The target was the glycogen-binding domain-containing protein of the AMP-activated protein kinase type from an FCB group bacterium: MTGRMTVGVSALLLCSCGLMRPVERPQSEGVDLVLWMPGASSVQVLGDWNEWGGLVAAGGVIDPLAGMMSRNPEGFWTLDISHLEGGSYRYSFLVNGHGWLRDPVNPLTSEFQGRTVSLVMIPD

The starting binder was a 68-residue minibinder: MPSMEEQLKSLYNYIQNDDEWGYEIEEEDDDDDGPEYRFILRTDFDEFEFELTEEQYKILKKAKEENQ

Predicted structure:
Amino acid sequence: MTGRMTVGVSALLLCSCGLMRPVERPQSEGVDLVLWMPGASSVQVLGDWNEWGGLVAAGGVIDPLAGMMSRNPEGFWTLDISHLEGGSYRYSFLVNGHGWLRDPVNPLTSEFQGRTVSLVMIPD
Amino acid sequence: MPSMEEQLKSLYNYIQNDDEWGYEIEEEDDDDDGPEYRFILRTDFDEFEFELTEEQYKILKKAKEENQ
Repeated sequence: MTGRMTVGVSALLLCSCGLMRPVERPQSEGVDLVLWMPGASSVQVLGDWNEWGGLVAAGGVIDPLAGMMSRNPEGFWTLDISHLEGGSYRYSFLVNGHGWLRDPVNPLTSEFQGRTVSLVMIPD
Repeated sequence: MPSMEEQLKSLYNYIQNDDEWGYEIEEEDDDDDGPEYRFILRTDFDEFEFELTEEQYKILKKAKEENQ
């Protein structure tokens, strides 16, 4: 038994599982959605609480102001959703009005119109 | 709020596993001012270029190395 720290291997196994990943979000002051996208001109969060910006209606045109996020100087887009009543909400980000992606830091997913989307649970 | 490092790593991990998004991480050595760093995301319809700080570049490069 030589070279590296054999004892340390056991500690790495205990630390590396996904057990630590989701428990730290959101941090403290409420429920914020965050996306890093510094080159974007706009980012919207569309989801169950805002009728997906109008997509719920057949042939609906997305409202360009629905779910509009604010960008800080470092390129993080944020939106506070602490006002939502308790429950489960599907959502996704829409970048520049046409670039969809699910929330990269949120491991919970669901489906909307055949598309994988993110899922958030708001406590009562 | 997730840290900057967590946000950047999570975005990288998402786009490298998504068939609809392409990416590049570039270092362009430019003349007198040293290297410029860019993160480029592509879809069939758009290209997004993100100017990176050196710190952000190192975070993304490390995330790429960890997912090789």

The site on the target comprised strand residues, including Val34, Trp36, Phe76, Val95, His98 to Leu101 and Arg115, and loop residues, including Met37 to Ala40, Asn96, Arg102, Pro104 and Val105. All structures and outcomes described here were computed by a model, and none was measured in an experiment. Each design was made from the best one so far, called the incumbent, and compared with it.

The first design changed the binder's Tyr14 to Trp, in the first helix, and Asp46 to Asn, in the third strand. The starting binder had no reliable docking position, so neither old residue had contacts to assign. Predicted affinity was lower, and the starting sequence remained the incumbent. The variant also lacked a reliable position, leaving no structural explanation and no way to divide the blame.

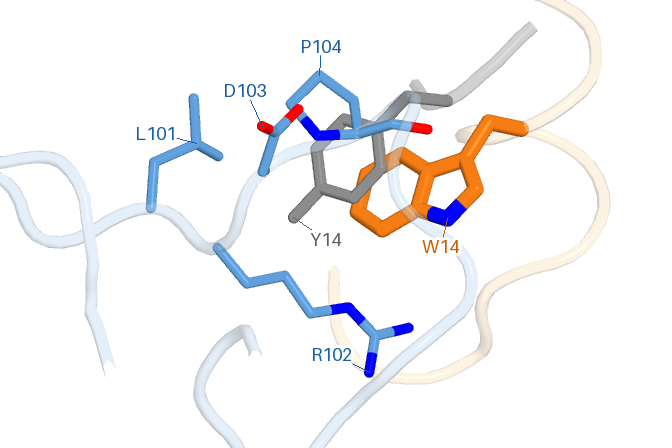
Tyr14 to Trp is shown near target Leu101, Arg102, Asp103 and Pro104, with the old side chain gray, the new one orange and the target's residues blue. Each close-up shows one of several predicted models, with close polar atoms joined by dashes; the description keeps to bonds found in a majority of the models.

The second design changed Phe48 to Ile in the third strand, again with no established contacts for the old residue. The result was a large predicted gain, and this became the incumbent. The binder now docked convincingly, with Ile48 against target Gly39. Glycine has no side chain, so a partner meets the backbone directly, and a compact, strand-favoring isoleucine may have fitted there more easily than an aromatic ring.

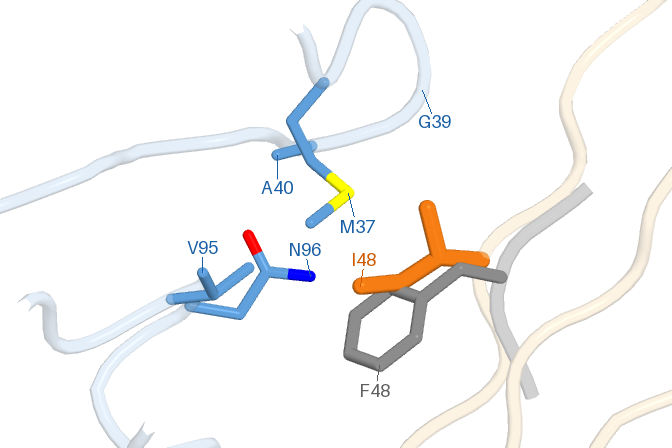
Phe48 to Ile is shown with target Met37, Gly39, Ala40, Val95 and Asn96.

Next came Leu8 to Ile, in the first helix, where the leucine lay against target Trp36. Computed binding went up, and the substitution was carried forward. Ile8 still touched Trp36, while binder Phe39 gained contact with that ring and binder Tyr14 with target Pro104. Leucine and isoleucine are isomers, so the benefit probably came from shape: branching nearer the backbone may have seated the helix better.

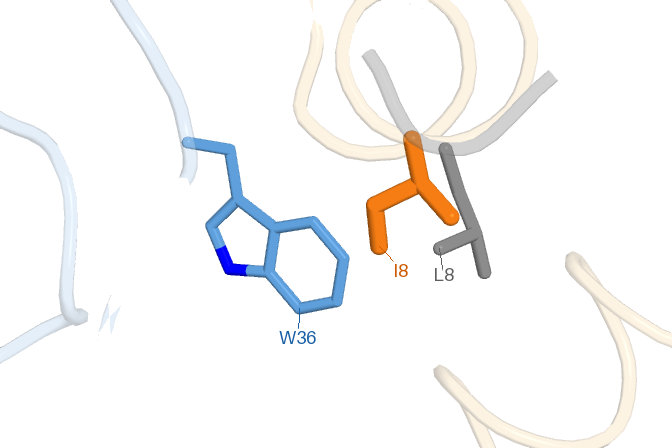
Leu8 to Ile is shown beside target Trp36.

The fourth design changed Ile8 to Ala at that same contact with target Trp36. It was predicted to be strongly deleterious and was dropped. Alanine still reached the ring, but binder Gln7 moved from target Val34 to Trp36, binder Phe39 lost Trp36, and binder Asp46 lost target Asn96. A methyl group was probably too small to support the surrounding packing.

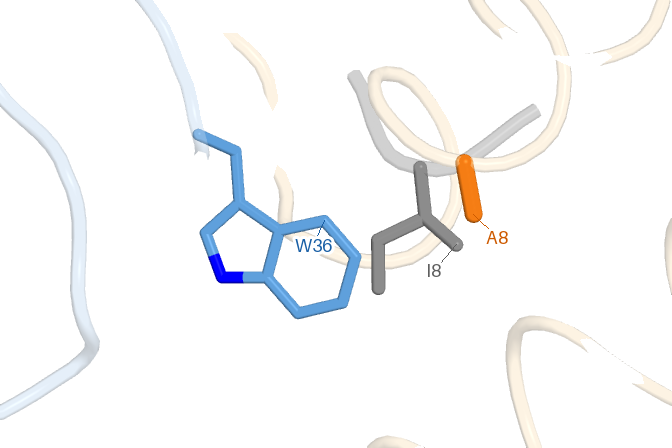
Ile8 to Ala is shown beside target Trp36.

The fifth design paired Leu11 to Glu with Glu49 to Arg. In the first helix, Leu11 had rested on target Trp36 and Met37, while Glu49 in the third strand only grazed Gly39. The pair produced a large predicted loss and was discarded. Glu11 hydrogen-bonded to the Trp36 backbone and touched Trp36 and Pro104, but no longer Met37, and binder Tyr14 lost a hydrogen bond to the backbone of target Arg102. Arg49 stayed peripheral. Placing a charge among nonpolar groups was a plausible cost, although the substitutions were not tested separately.

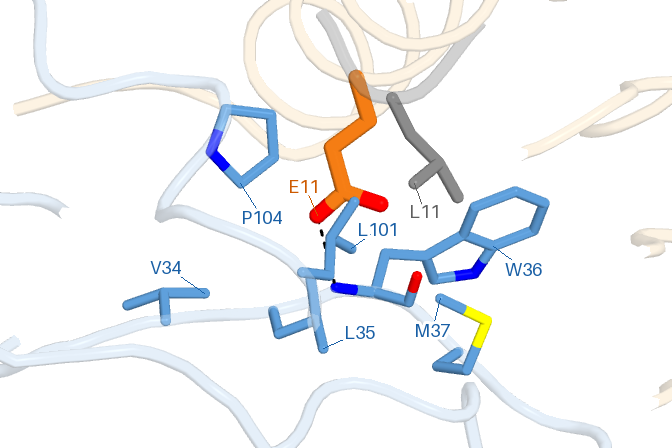
Leu11 to Glu is shown with target Val34, Leu35, Trp36, Met37, Leu101 and Pro104.

In a binder loop, Glu20 formed a salt bridge with target Arg115, and the sixth design changed Glu20 to Gln. This was predicted to be neutral, so the incumbent stood. The glutamine gave up the bridge and merely brushed target Trp100. The ion pair apparently contributed little, as is common when water competes for both charges.

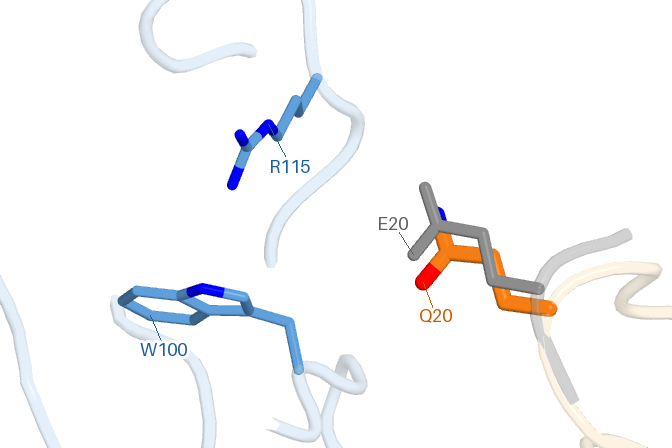
Glu20 to Gln is shown with target Trp100 and Arg115.

The seventh design changed Ile8 to Thr, again replacing the side chain on target Trp36. Predicted affinity was much lower, and isoleucine stayed. Thr8 held no persistent contact and the binder shifted, with its Met4 leaving target Phe76 and its Ser10 leaving Pro104, though other contacts formed. Threonine branches like isoleucine but is smaller and polar, which suggested that branching alone was insufficient.

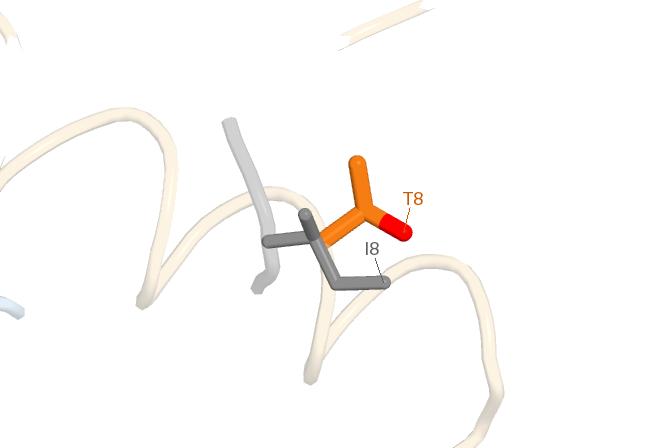
Ile8 to Thr is shown with the old binder laid onto the new pose and no target residue close enough to draw.

The eighth design combined Ser10 to Asn, in the first helix, with Phe39 to Ile, in the second strand. The serine had touched target Pro104 and Val105, and the phenylalanine Trp36. Computed binding went down sharply, and neither was kept. Asn10 retained the serine's partners, but Ile39 made no lasting contact, and binder Leu11 lost target Met37. Removing the aromatic ring may have disturbed the packing around Trp36, but a cost from the asparagine could not be excluded.

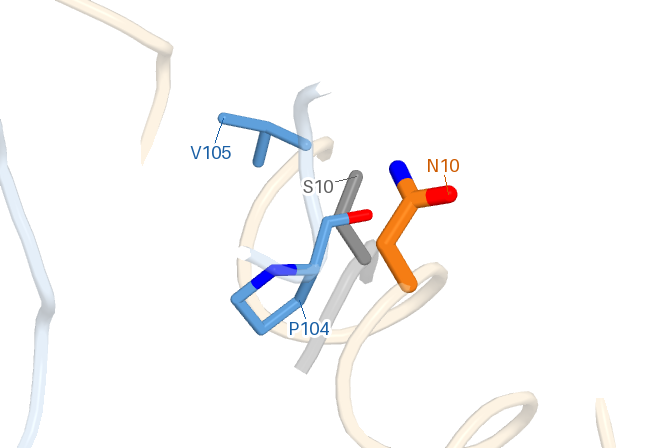
Ser10 to Asn is shown with target Pro104 and Val105.

Phe45 to Tyr followed, at a binder loop position that leaned on target His98. Predicted affinity was essentially unchanged, and the incumbent was retained. Tyrosine made the same contact, so the added hydroxyl seemed to be tolerated without contributing anything.

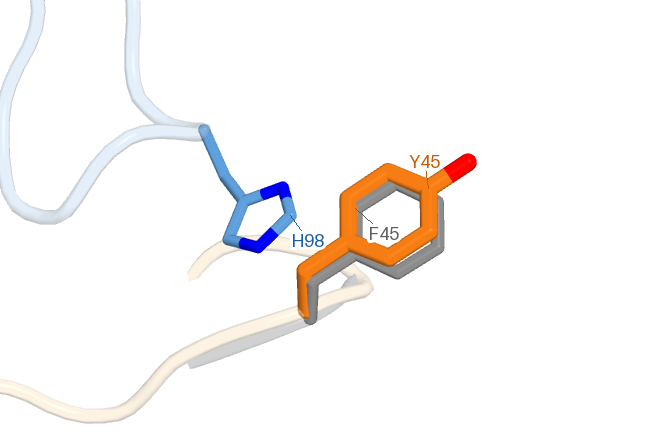
Phe45 to Tyr is shown beside target His98.

The tenth design changed Leu11 to Ala, at the helix position that touched target Trp36 and Met37. A large predicted loss ruled it out. The model could no longer place the binder with confidence. As a lone substitution, this gave direct evidence that the leucine mattered, probably by filling the nonpolar space beside those target residues.

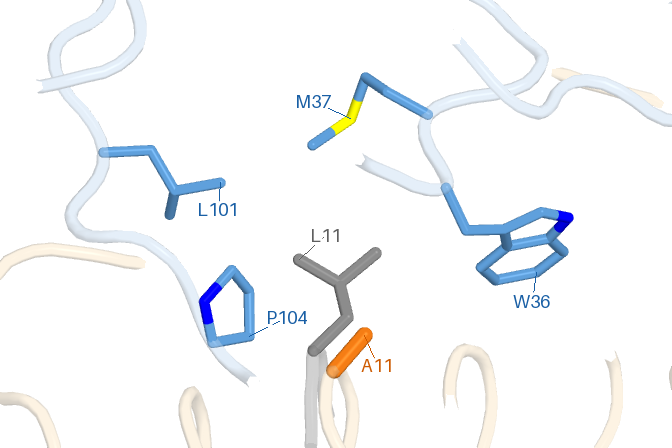
Leu11 to Ala is shown with target Trp36, Met37, Leu101 and Pro104.

The eleventh design changed Met4 to Ile and Glu49 to His. Met4, early in the first helix, lay on target Phe76, and Glu49 skimmed Gly39. The combination was predicted to be beneficial, and both substitutions entered the incumbent. Each new residue kept its predecessor's partner, so the contacts did not explain the gain. A less flexible side chain on Phe76 or the removal of a negative charge could have helped, but neither was isolated.

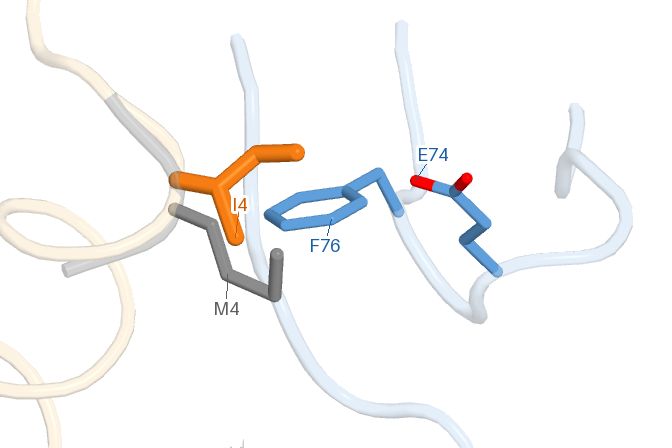
Met4 to Ile is shown with target Glu74 and Phe76.

The twelfth design changed Ile15 to Val, at a first-helix position with no sustained target contact. Computed binding held about level, and the substitution was not adopted. Valine also stayed clear of the target, although binder Trp21 picked up target Leu101. Trimming a side chain outside the interface appeared to matter little.

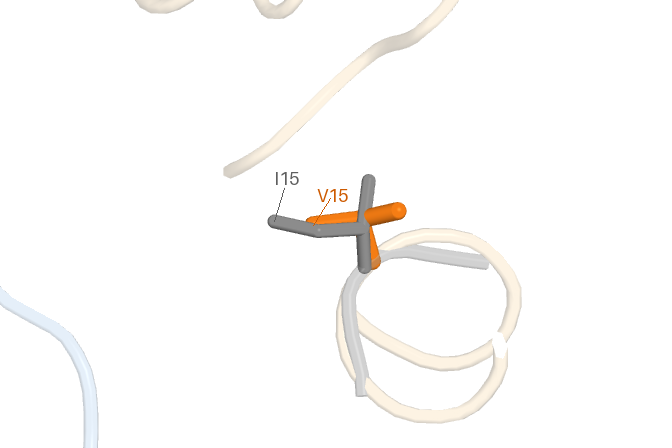
Ile15 to Val is shown with no target residue near enough to draw.

The thirteenth design changed Ile4 to Leu and Ile48 to Phe, replacing residues that rested on target Phe76 and Gly39, respectively. Predicted affinity fell a long way, and both isoleucines were retained. Leu4 touched Trp36 as well as Phe76, and Phe48 spread across target Met37, Gly39, Ala40, Val95 and Asn96. However, binder Leu11 lost Trp36 and Met37, and binder Phe50 lost Gly39. The bulky ring may have displaced its neighbors, consistent with the second design, though Leu4 could have shared the blame. Broader contact by one residue did not mean a better predicted interface.

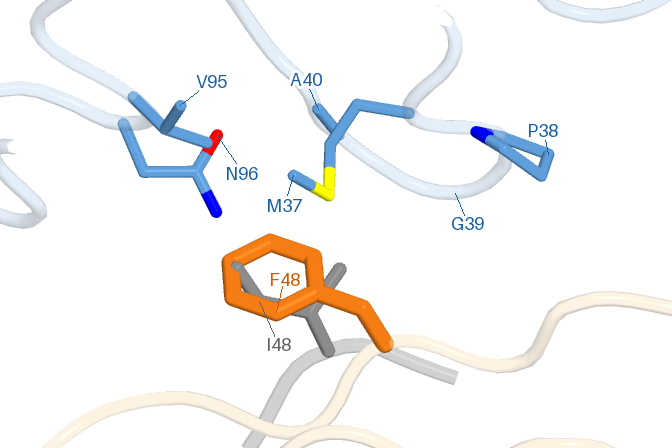
Ile48 to Phe is shown with target Met37, Pro38, Gly39, Ala40, Val95 and Asn96.

The fourteenth design changed Ile8 to Met, opposite target Trp36. The model predicted a large loss, leaving the incumbent in place. Methionine still touched the ring, while binder Phe50 lost target Gly39. Taken with leucine, alanine and threonine, this suggested that the position needed isoleucine's particular combination of bulk, nonpolar character and branching near the backbone.

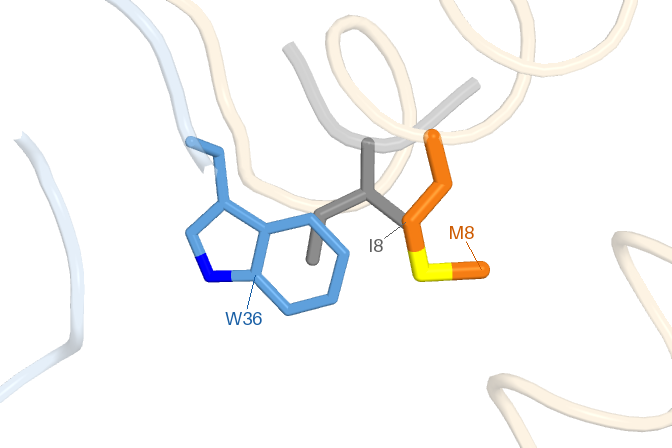
Ile8 to Met is shown beside target Trp36.

In the third strand, Phe50 covered target Trp36, Met37, Pro38 and Gly39, and the fifteenth design changed Phe50 to Asn. Predicted affinity was higher, making this the incumbent. Asn50 touched Pro38 and hydrogen-bonded to the Gly39 backbone. Binder Ile48 now reached target Met37 and Val95, and binder Trp21 reached Leu101. The smaller amide probably satisfied an exposed backbone group while letting the strand settle closer.

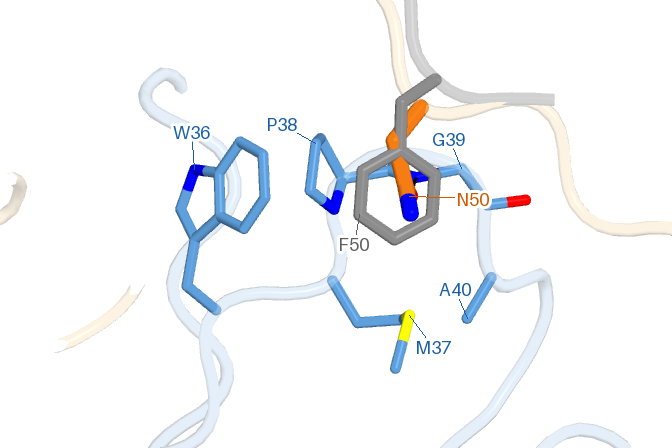
Phe50 to Asn is shown with target Trp36, Met37, Pro38, Gly39 and Ala40.

The sixteenth design changed Gln7 to Ala in the first helix. The glutamine had hydrogen-bonded to the backbone of target Trp36 and touched Trp36, Phe76 and Val105. This brought a predicted gain and was carried forward. Ala7 kept contact with both aromatic rings, and the salt bridge from binder Glu20 to target Arg115 reappeared. A small, helix-favoring residue may have fitted this spot well enough to outweigh the lost hydrogen bond.

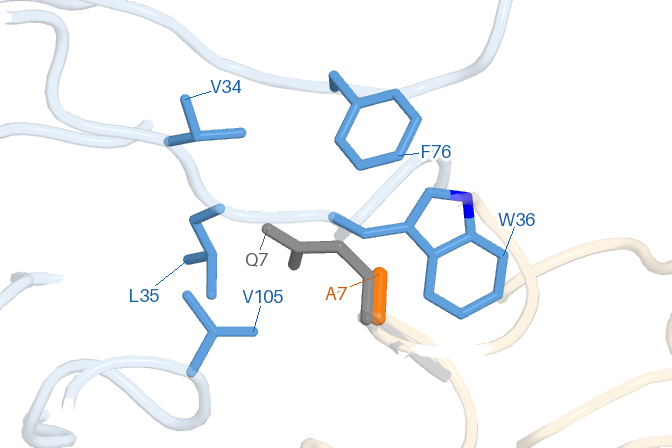
Gln7 to Ala is shown with target Val34, Leu35, Trp36, Phe76 and Val105.

The seventeenth design combined Ala7 to Gly with Leu11 to Ile. The alanine had sat against target Trp36 and Phe76, and the leucine against Trp36 and Met37. Computed binding went down, and the incumbent stood. Gly7 scarcely reached the rings, and Ile11 kept Trp36 but exchanged Met37 for Pro104. Lost methyl packing, a more flexible helix or the altered shape at position 11 could each have contributed.

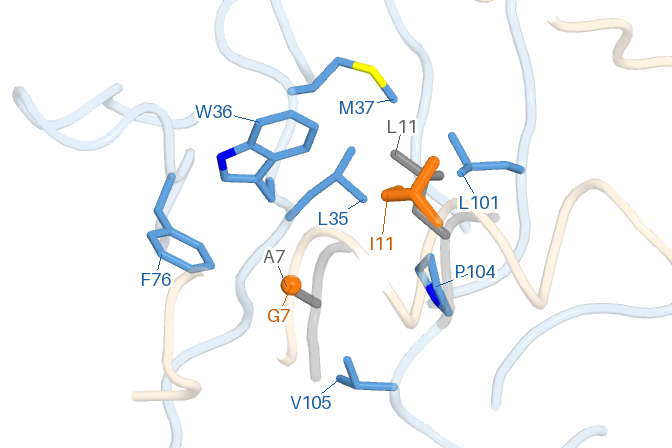
Ala7 to Gly and Leu11 to Ile are shown with target Leu35, Trp36, Met37, Phe76, Leu101, Pro104 and Val105.

The best design overall was the sixteenth, which carried Ile4, Ala7, Ile8, Ile48, His49 and Asn50 as its changes from the start. It had a confidently modelled interface and far higher predicted affinity than the starting binder. Its sequence was: MPSIEEAIKSLYNYIQNDDEWGYEIEEEDDDDDGPEYRFILRTDFDEIHNELTEEQYKILKKAKEENQ

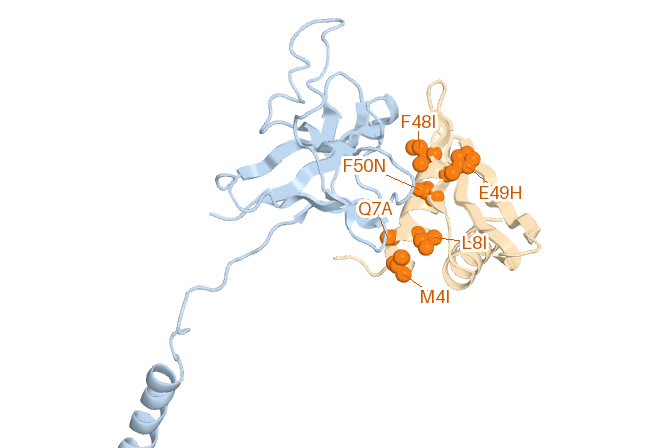
The whole final complex is shown with the target pale blue, the binder pale orange and the side chains that differ from the start as orange spheres.

The predictions favored a binder whose first helix fitted closely around target Trp36, Met37 and Phe76. This meant isoleucine at binder position 8, leucine at 11 and a small alanine at 7, with Ile4 on Phe76 supported only as part of a pair. Along the target's Met37 to Gly39 loop, they favored a compact isoleucine at binder position 48 and a hydrogen-bonding asparagine at 50. Binder Tyr14, Trp21 and Asp46 extended the modelled interface, though their individual worth was not established, and conservative changes at 15, 20 and 45 made little difference. The predictions argued against phenylalanine at 48 or 50, against shrinking Leu11 or, less certainly, charging it, and against replacing Ile8, even with another hydrophobic residue.